User: How can an antibody grip a site that sets a glutamate-rich helix beside small and nonpolar residues? The target is a bacterial HicB-like antitoxin domain protein.

Target: MYVNYTVQIWKEDSQFVAHAIPLDVMSSGQTPEAARIALDEAVHLFLVTAASMGTLEEILEETGYKLQDGNWVSPDLVAIEKHFVTVGVS

Starting Fv: VH: EVQLVESGGGLIQPGGSLRLSCAASGLTLSDNIMHWVRQAPGKGLEWVSVLYRRGSTAYADSVKGRFTISRNNSKNTLYLQMNSLRAEDTAIYYCARKLKHGPFSWGQGTLVTVSS VL: DIQMTQSPSSVSASVGDRVTITCRASQGILEGLAWYQQKPGKAPQLLIYAADKLESGVPPRFSGSGSGTDFTLTITSLQPEDFASYYCQQYFDSQSVTFGGGTKVEIK

Predicted starting complex, target first:
């Protein structure tokens, strides 16, 4: 069985945070690569633990996955955008 | 109280078709992962198919291309359409709900006999 | 698929005996294993889930153990109502749920 996910990495202070979407798993590291490696390990542990608890498929469906050709495929990512809004008085 | 009641079993000739039904009460089928499992007379349990809540399906290799799992949400009924039946498909067929803690809750079964 | 090898295929025992049934998975499944009891003409009934957790209403003479690939069901004092077939089930991979071949427990 194969489960895909999107990885988003950003810098926070002196470290990097990696986030697996849509699973909502996060890890950190001193470099982007270290954060990515830690994230992949955390995702693996999360998924195998959920499988052993019998909850994996429910979690995948709730987060938007669908089964395609024996693999769980996450929703298509269409865009990542920075938007601005002004919060204040007129 | 949750109940799963299978029906539609019977005697059919090889090559024939049959549709099994599983009427559910005490649960909403579209909120549950549902399975079919069969047991040949005097033999062990053999998984047949799964229907996930969002409609994805999977099948055992022995039935791929011949069996189709589906549901009708308004009737709260799960189906197994069985085509191109073979003698080795002879079994009691159970409808099963996957419990949230992993294992199955089972219906009473319906007997399918495939014989000339 | 994850193959489940269950042994023995049958056991002949007396009331009061300790009975041990084993299942081995072809690959690691952590604790994703259940045990069922099936009496003749009836649907399987859940005994143990998560390898070692007793389902509600199941007598404490039943116990499960194991993790990874090797699992055991133990009946510590066999009772007349325990004559049945027993099956393990891995639910680690729900796309291809597999069962052990079964163990028939008969009275001597």
């Amino acid at each position: 069985m194969y489960v895909n996910y999107t990885v988003q990495i950003w810098k926070e202070d002196s470290q990097f945070v990696a986030h697996a979407i849509p699973l909502d798993v996060m890890s950190s590291g001193q470099t982007p690569e270290a954060a990515r490696i830690a994230l992949d390990e955390a995702v693996h542990l999360f998924l195998v633990t959920a499988a052993s608890m019998g909850t994996l498929e429910e979690i995948l469906e709730e987060t938007g996955y669908k089964l395609q050709d024996g693999n769980w495929v996450s929703p298509d990512l269409v865009a990542i955008e920075k938007h601005f809004v002004t919060v204040g008085v007129s | 109280e949750v109940q799963l009641v299978e029906s539609g079993g019977g005697l059919i000739q090889p090559g024939g078709s049959l549709r099994l039904s599983c009427a559910a009460s005490g649960l909403t089928l579209s909120d549950n992962i549902m399975h079919w499992v069969r047991q040949a007379p005097g033999k062990g349990l053999e998984w047949v198919s799964v229907l996930y809540r969002r409609g994805s399906t999977a099948y055992a290799d022995s039935v791929k291309g011949r069996f189709t799992i589906s549901r009708n949400n308004s009737k709260n009924t799960l189906y197994l359409q069985m085509n191109s039946l073979r003698a080795e498909d002879t079994a009691i067929y159970y409808c099963a709900r996957k419990l949230k803690h992993g294992p199955f809750s089972w219906g009473q079964g319906t007997l399918v006999t495939v014989s000339s | 698929d994850i193959q489940m090898t269950q042994s023995p295929s049958s056991v002949s025992a007396s009331v009061g005996d300790r009975v041990t049934i084993t299942c081995r998975a072809s690959q690691g499944i952590l604790e994703g294993l259940a045990w069922y009891q099936q009496k003749p003409g009836k649907a399987p009934q859940l005994l143990i889930y998560a390898a070692d957790k007793l389902e509600s209403g199941v007598p404490p003479r039943f116990s499960g153990s194991g993790s990874g690939t090797d699992f055991t069901l133990t009946i510590t004092s066999l009772q007349p109502e325990d004559f049945a077939s027993y099956y393990c089930q891995q639910y680690f991979d729900s796309q291809s749920v597999t069962f052990g071949g079964g163990t028939k427990v008969e009275i001597k």

Expert: It must offset charge and cover nonpolar surface without crowding. All structures and binding effects here are computed, not measured. H: and L: mark the antibody's heavy and light chains, each numbered sequentially; target residues are unprefixed. Each candidate modifies the baseline, the best design so far.

User: H:Gly102 in CDR-H3 grazes Met53 and Gly54. Does H:Gly102→Arg strengthen binding?

Expert: No, predicted binding is far weaker. No reliable pose emerges; arginine may simply not fit.

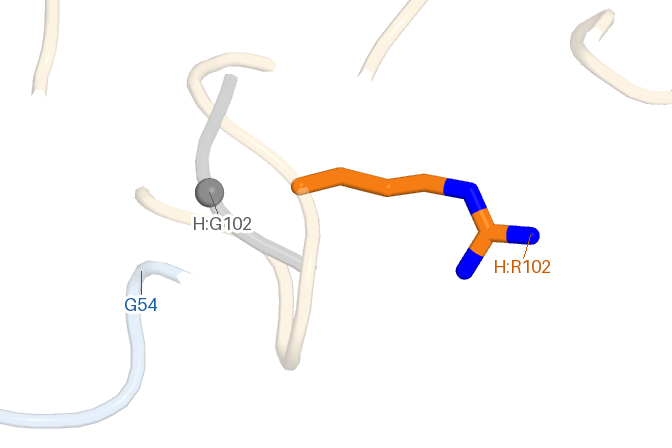
H:Gly102→Arg near Gly54, with the old side chain gray, the new one orange and target residues blue. The close-ups each come from a single predicted structure, whose polar contacts are dashed; the text goes by what most predictions agree on, which may be fewer bonds.

User: L:Gly32 in CDR-L1 brushes Ser52. Is L:Gly32→Tyr neutral?

Expert: No, it is predicted to be very detrimental. The placement becomes uncertain, perhaps because the ring crowds the helix.

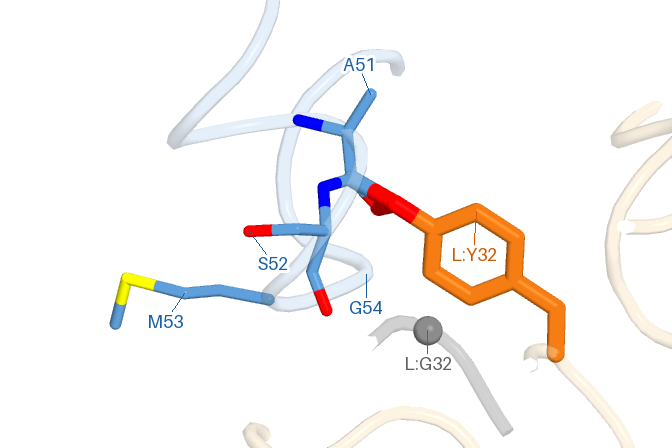
L:Gly32→Tyr beside Ala51, Ser52, Met53 and Gly54.

User: L:Ile29 skims Ser52, while L:Phe92 in CDR-L3 covers Val48, Ala51 and Ser52. Is L:Ile29→Asn with L:Phe92→Arg worth synthesizing?

Expert: No, it is expected to bind worse. Without a dependable pose, I can only suspect that two polar replacements spoil nonpolar packing.

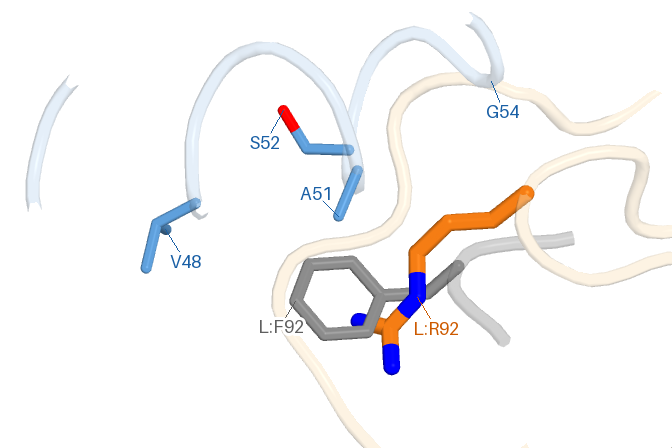
L:Phe92→Arg near Val48, Ala51 and Ser52.

User: H:Tyr52 in CDR-H2 lies against Glu57, Glu61, Leu67 and Trp72. What is the net effect of H:Tyr52→Asn plus L:Phe92→Tyr?

Expert: A large predicted loss, with no settled pose. Asparagine probably covers too little, though the hydroxyl added at L:92 could also hurt.

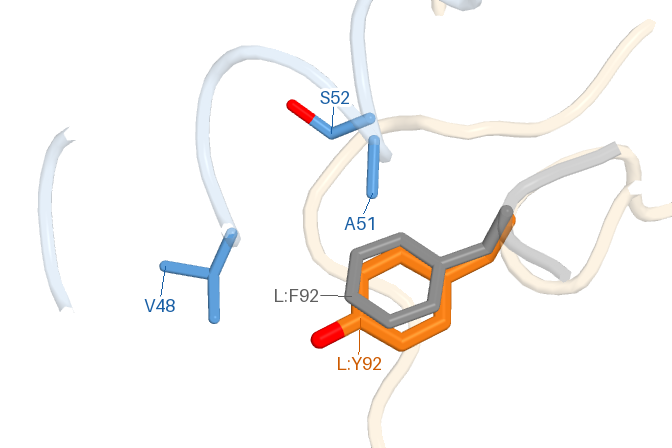
L:Phe92→Tyr near Val48, Ala51 and Ser52.

User: H:His101 lightly meets Met53, as L:Glu31 does Ser52. Does H:His101→Trp with L:Glu31→Leu at least match the baseline?

Expert: No, it falls short in the prediction. Both add hydrophobic surface, but no trustworthy pose shows which is responsible.

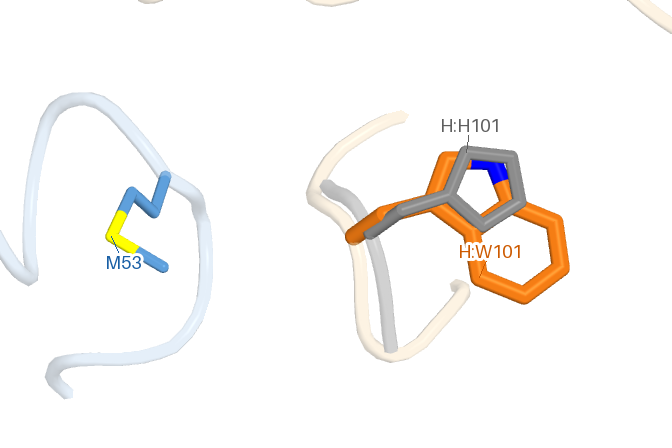
H:His101→Trp beside Met53.

User: H:Arg54 contacts Glu61 and hydrogen-bonds with it. If I introduce H:Arg54→Tyr, does binding drop?

Expert: No, predicted binding holds steady, and the baseline stays. Tyrosine keeps the packing and its own backbone bond, losing the bond to Glu61's backbone. H:Arg53 shifts its packing from Glu61 to Glu62, and H:Tyr52 leaves Leu67. Positive charge seems dispensable at H:54.

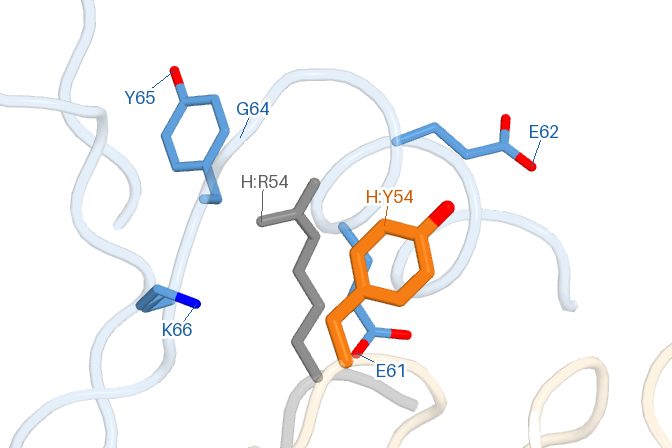
H:Arg54→Tyr near Glu61, Glu62 and Lys66.

User: H:Arg53 forms salt bridges with Glu61 and Glu62; H:Lys98 forms one with Glu58 and bonds to Gly54's backbone. Does H:Arg53→His with H:Lys98→Phe strengthen binding?

Expert: No, computed binding is much weaker, with no credible pose. Removing both cations probably leaves the glutamates uncompensated.

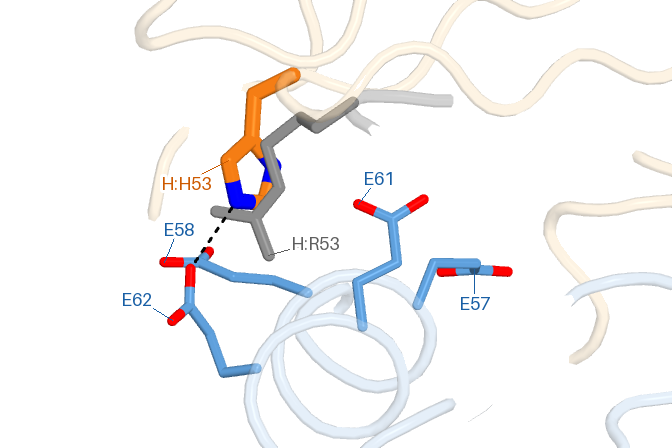
H:Arg53→His near Glu58, Glu61 and Glu62.

User: H:Ser56 touches Leu67 and bonds to its backbone. Is H:Ser56→Asp neutral when paired with H:Arg54→Lys, beside Glu61?

Expert: No, the pair is predicted to help and becomes the baseline. Aspartate keeps the Leu67 contacts and adds packing against Lys66, while lysine retains its packing and backbone bond with Glu61. Attraction between H:Asp56 and Lys66 may contribute, but neither substitution is isolated.

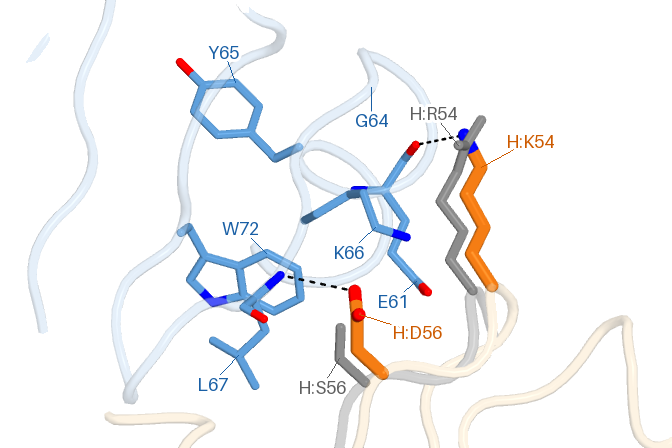
H:Arg54→Lys and H:Ser56→Asp near Glu61, Lys66 and Leu67.

User: H:Asp56 now meets Lys66 and Leu67, and L:Gly32 sits by Ser52. Is H:Asp56→Thr with L:Gly32→Gln worth making?

Expert: No, it is expected to bind far worse. The pose is unresolved. Crowding at L:32 would fit the tyrosine result, though losing aspartate may matter too.

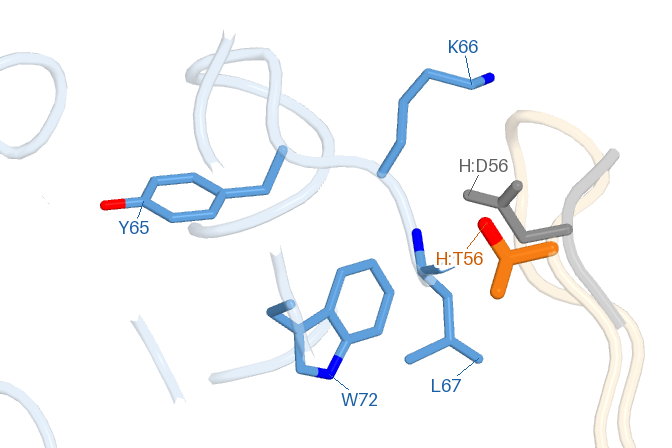
H:Asp56→Thr near Lys66 and Leu67, overlaid on the earlier design's pose.

User: What is the net effect of H:Asp56→Glu, at that same strand contact, with H:Lys98→Asn, at the Glu58 salt bridge?

Expert: A steep predicted loss, without a convincing pose. Asparagine cannot form that bridge, and glutamate may be too long for the Leu67 bond.

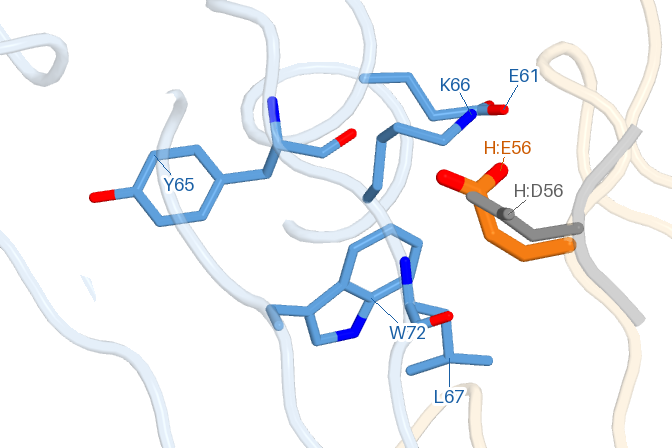
H:Asp56→Glu near Lys66 and Leu67, overlaid on the earlier design's pose.

User: Does H:Tyr52→Phe, changing the ring against Glu57, Glu61, Leu67 and Trp72, keep up with the baseline?

Expert: Yes, it matches it in the prediction, without replacing it. All four contacts persist, so the hydroxyl looks optional. Elsewhere, L:Ser94 gains a backbone bond to Glu57, while L:Asp93 approaches that like charge.

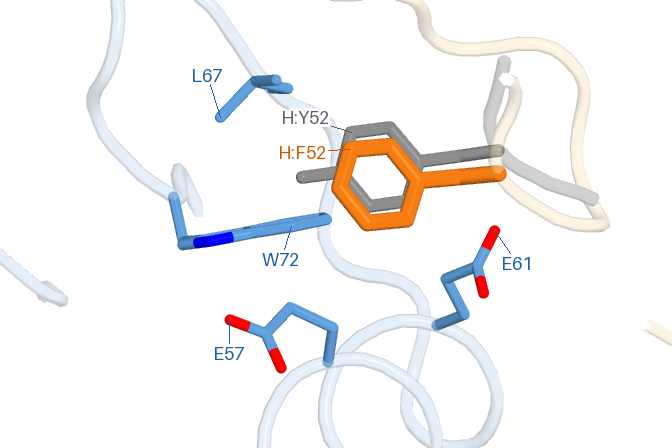
H:Tyr52→Phe among Glu57, Glu61, Leu67 and Trp72.

User: L:Asp93 has no lasting target contact. With L:Asp93→Ile, does binding go down?

Expert: Yes, predicted binding drops sharply, and no firm pose remains. The contacts do not explain this.

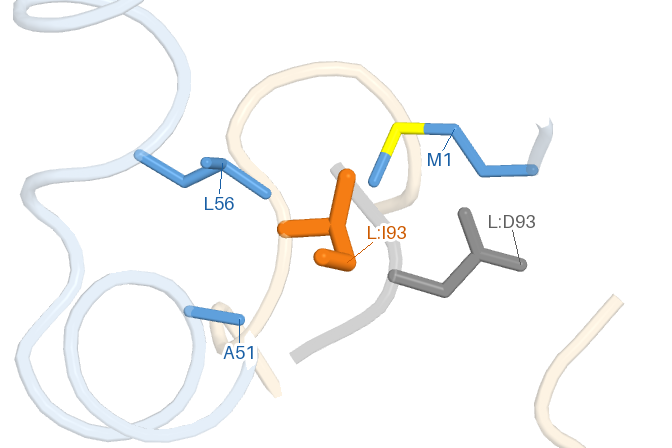
L:Asp93→Ile near Met1, Ala51 and Leu56, overlaid on the earlier design's pose.

User: Does H:Tyr52→Asp, at that four-residue ring contact, strengthen binding?

Expert: No, it is predicted to weaken it greatly. There is no reliable pose, plausibly because aspartate removes the ring and puts negative charge beside two glutamates.

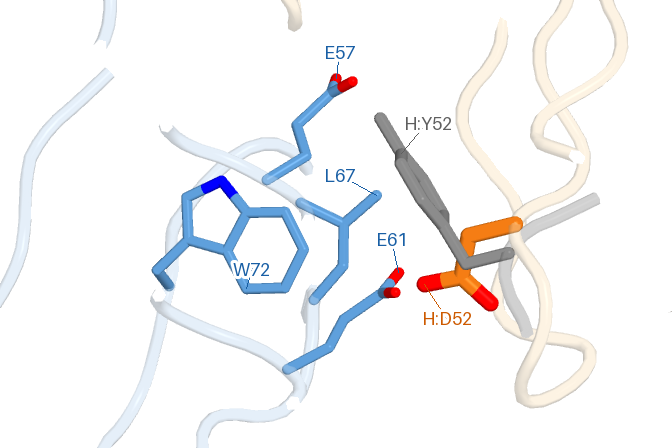
H:Tyr52→Asp among Glu57, Glu61, Leu67 and Trp72.

User: L:Ser94 rests against Glu57 and hydrogen-bonds to it. Is L:Ser94→Gly neutral?

Expert: No, it is a predicted gain and the new baseline. Glycine bonds to Glu57 through its backbone, and its flexibility may let the loop settle better.

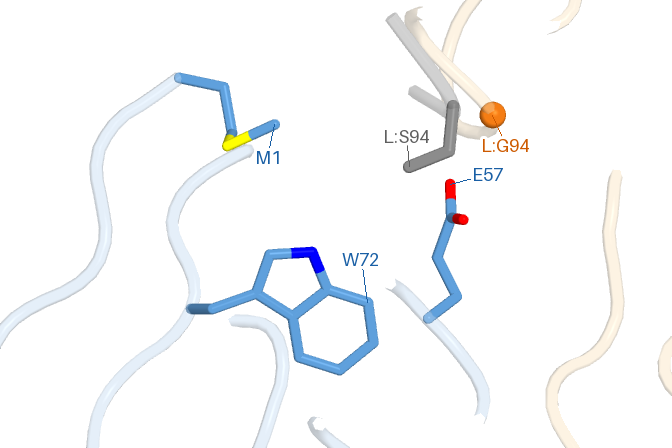
L:Ser94→Gly near Met1, Glu57 and Trp72.

User: L:Tyr91 lies over Gly54, and L:Gly94 has that backbone bond. Is L:Tyr91→Gln with L:Gly94→Pro worth synthesizing?

Expert: No, it is expected to bind much worse. Glutamine only skims Ala51 through Gly54. Proline touches Met1 and Glu57 but has no backbone NH to donate. H:Tyr52 and H:Lys98 gain Glu57 contacts, while L:Gln95 loses Leu67. Lost ring packing or a stiffer loop could be responsible.

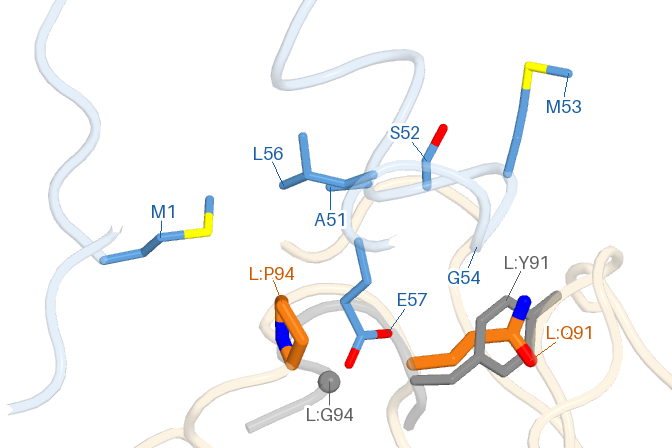
L:Tyr91→Gln and L:Gly94→Pro near Met1, Gly54 and Glu57.

User: H:Arg53 bridges Glu61 and Glu62, and L:Leu30 covers Val48 and Ser52. What is the net effect of H:Arg53→Lys with L:Leu30→Tyr?

Expert: A predicted loss. Lysine trades two salt bridges for one with Glu58 and loses the bond to Glu58's backbone; tyrosine keeps only Val48. Arginine's broad guanidinium may suit the cluster better, but either substitution could be costly.

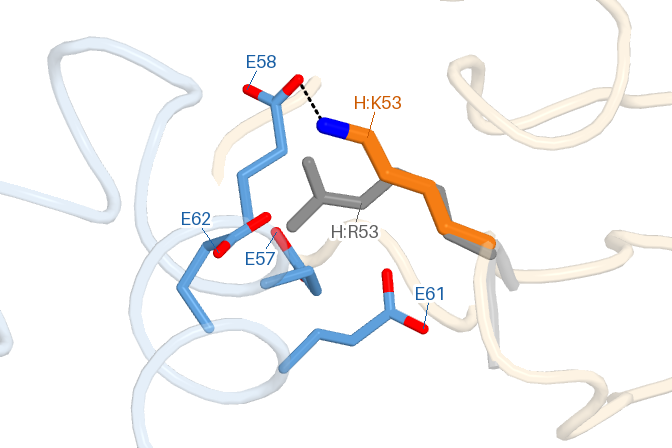
H:Arg53→Lys near Glu58, Glu61 and Glu62.

User: L:Asp93 now grazes Glu57. Does L:Asp93→Ile on this baseline bind at least as well?

Expert: Yes, it is predicted to surpass it and is carried forward. Isoleucine brushes Met1, and L:Glu31 gains two hydrogen bonds to Ser52. The earlier candidate with this substitution differs only in having L:Ser94, so glycine may let the loop accommodate isoleucine and shed an acid near Glu57.

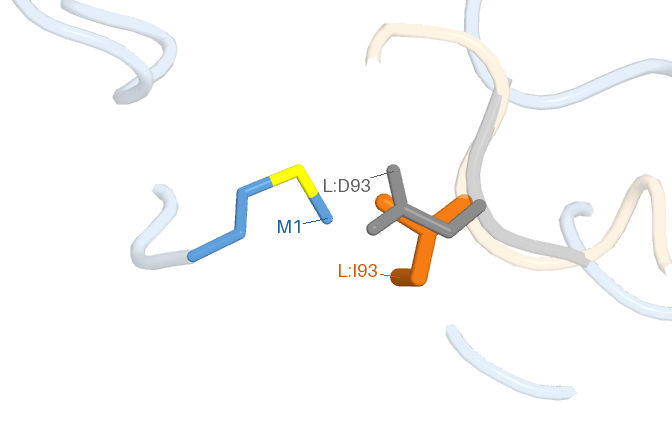
L:Asp93→Ile beside Met1.

User: Which design is best overall?

Expert: That one, combining H:Arg54→Lys, H:Ser56→Asp, L:Asp93→Ile and L:Ser94→Gly. It is predicted to bind far better than the starting Fv, with moderate confidence in its interface.

Final Fv: VH: EVQLVESGGGLIQPGGSLRLSCAASGLTLSDNIMHWVRQAPGKGLEWVSVLYRKGDTAYADSVKGRFTISRNNSKNTLYLQMNSLRAEDTAIYYCARKLKHGPFSWGQGTLVTVSS VL: DIQMTQSPSSVSASVGDRVTITCRASQGILEGLAWYQQKPGKAPQLLIYAADKLESGVPPRFSGSGSGTDFTLTITSLQPEDFASYYCQQYFIGQSVTFGGGTKVEIK

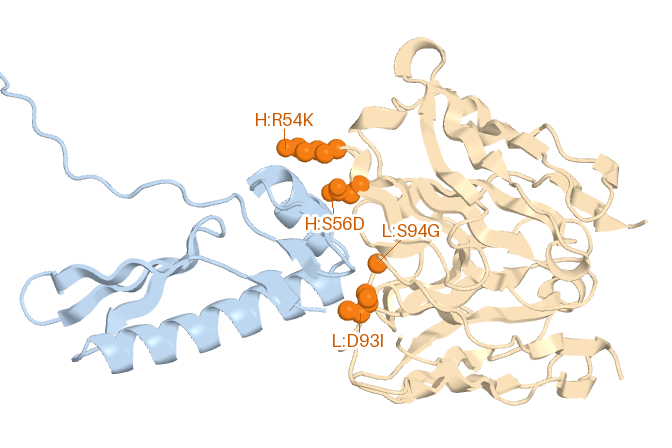
The final complex, with the target pale blue, the binder pale orange and side chains that differ from the start as orange spheres.

User: So what does this target want from a binder?

Expert: The predictions favor cations facing the acidic helix: H:Arg53 for Glu61 and Glu62, and H:Lys98 for Glu58. H:52 needs an aromatic ring against Leu67 and Trp72. H:54 is more tolerant, with lysine there and aspartate at H:56 favored as a pair.

On the light chain, the best model has L:Leu30, L:Tyr91 and L:Phe92 covering the patch from Val48 to Gly54, L:Glu31 bonding to Ser52, and L:Gln95 reaching Glu57, Leu67 and Gly70. Glycine is favored at L:94, and isoleucine at L:93 helps only alongside it.

The predictions argue against bulk at H:102 or L:32 and an acid at H:52. Stripping the key cations or light-chain rings also looks risky, though that evidence comes from paired substitutions.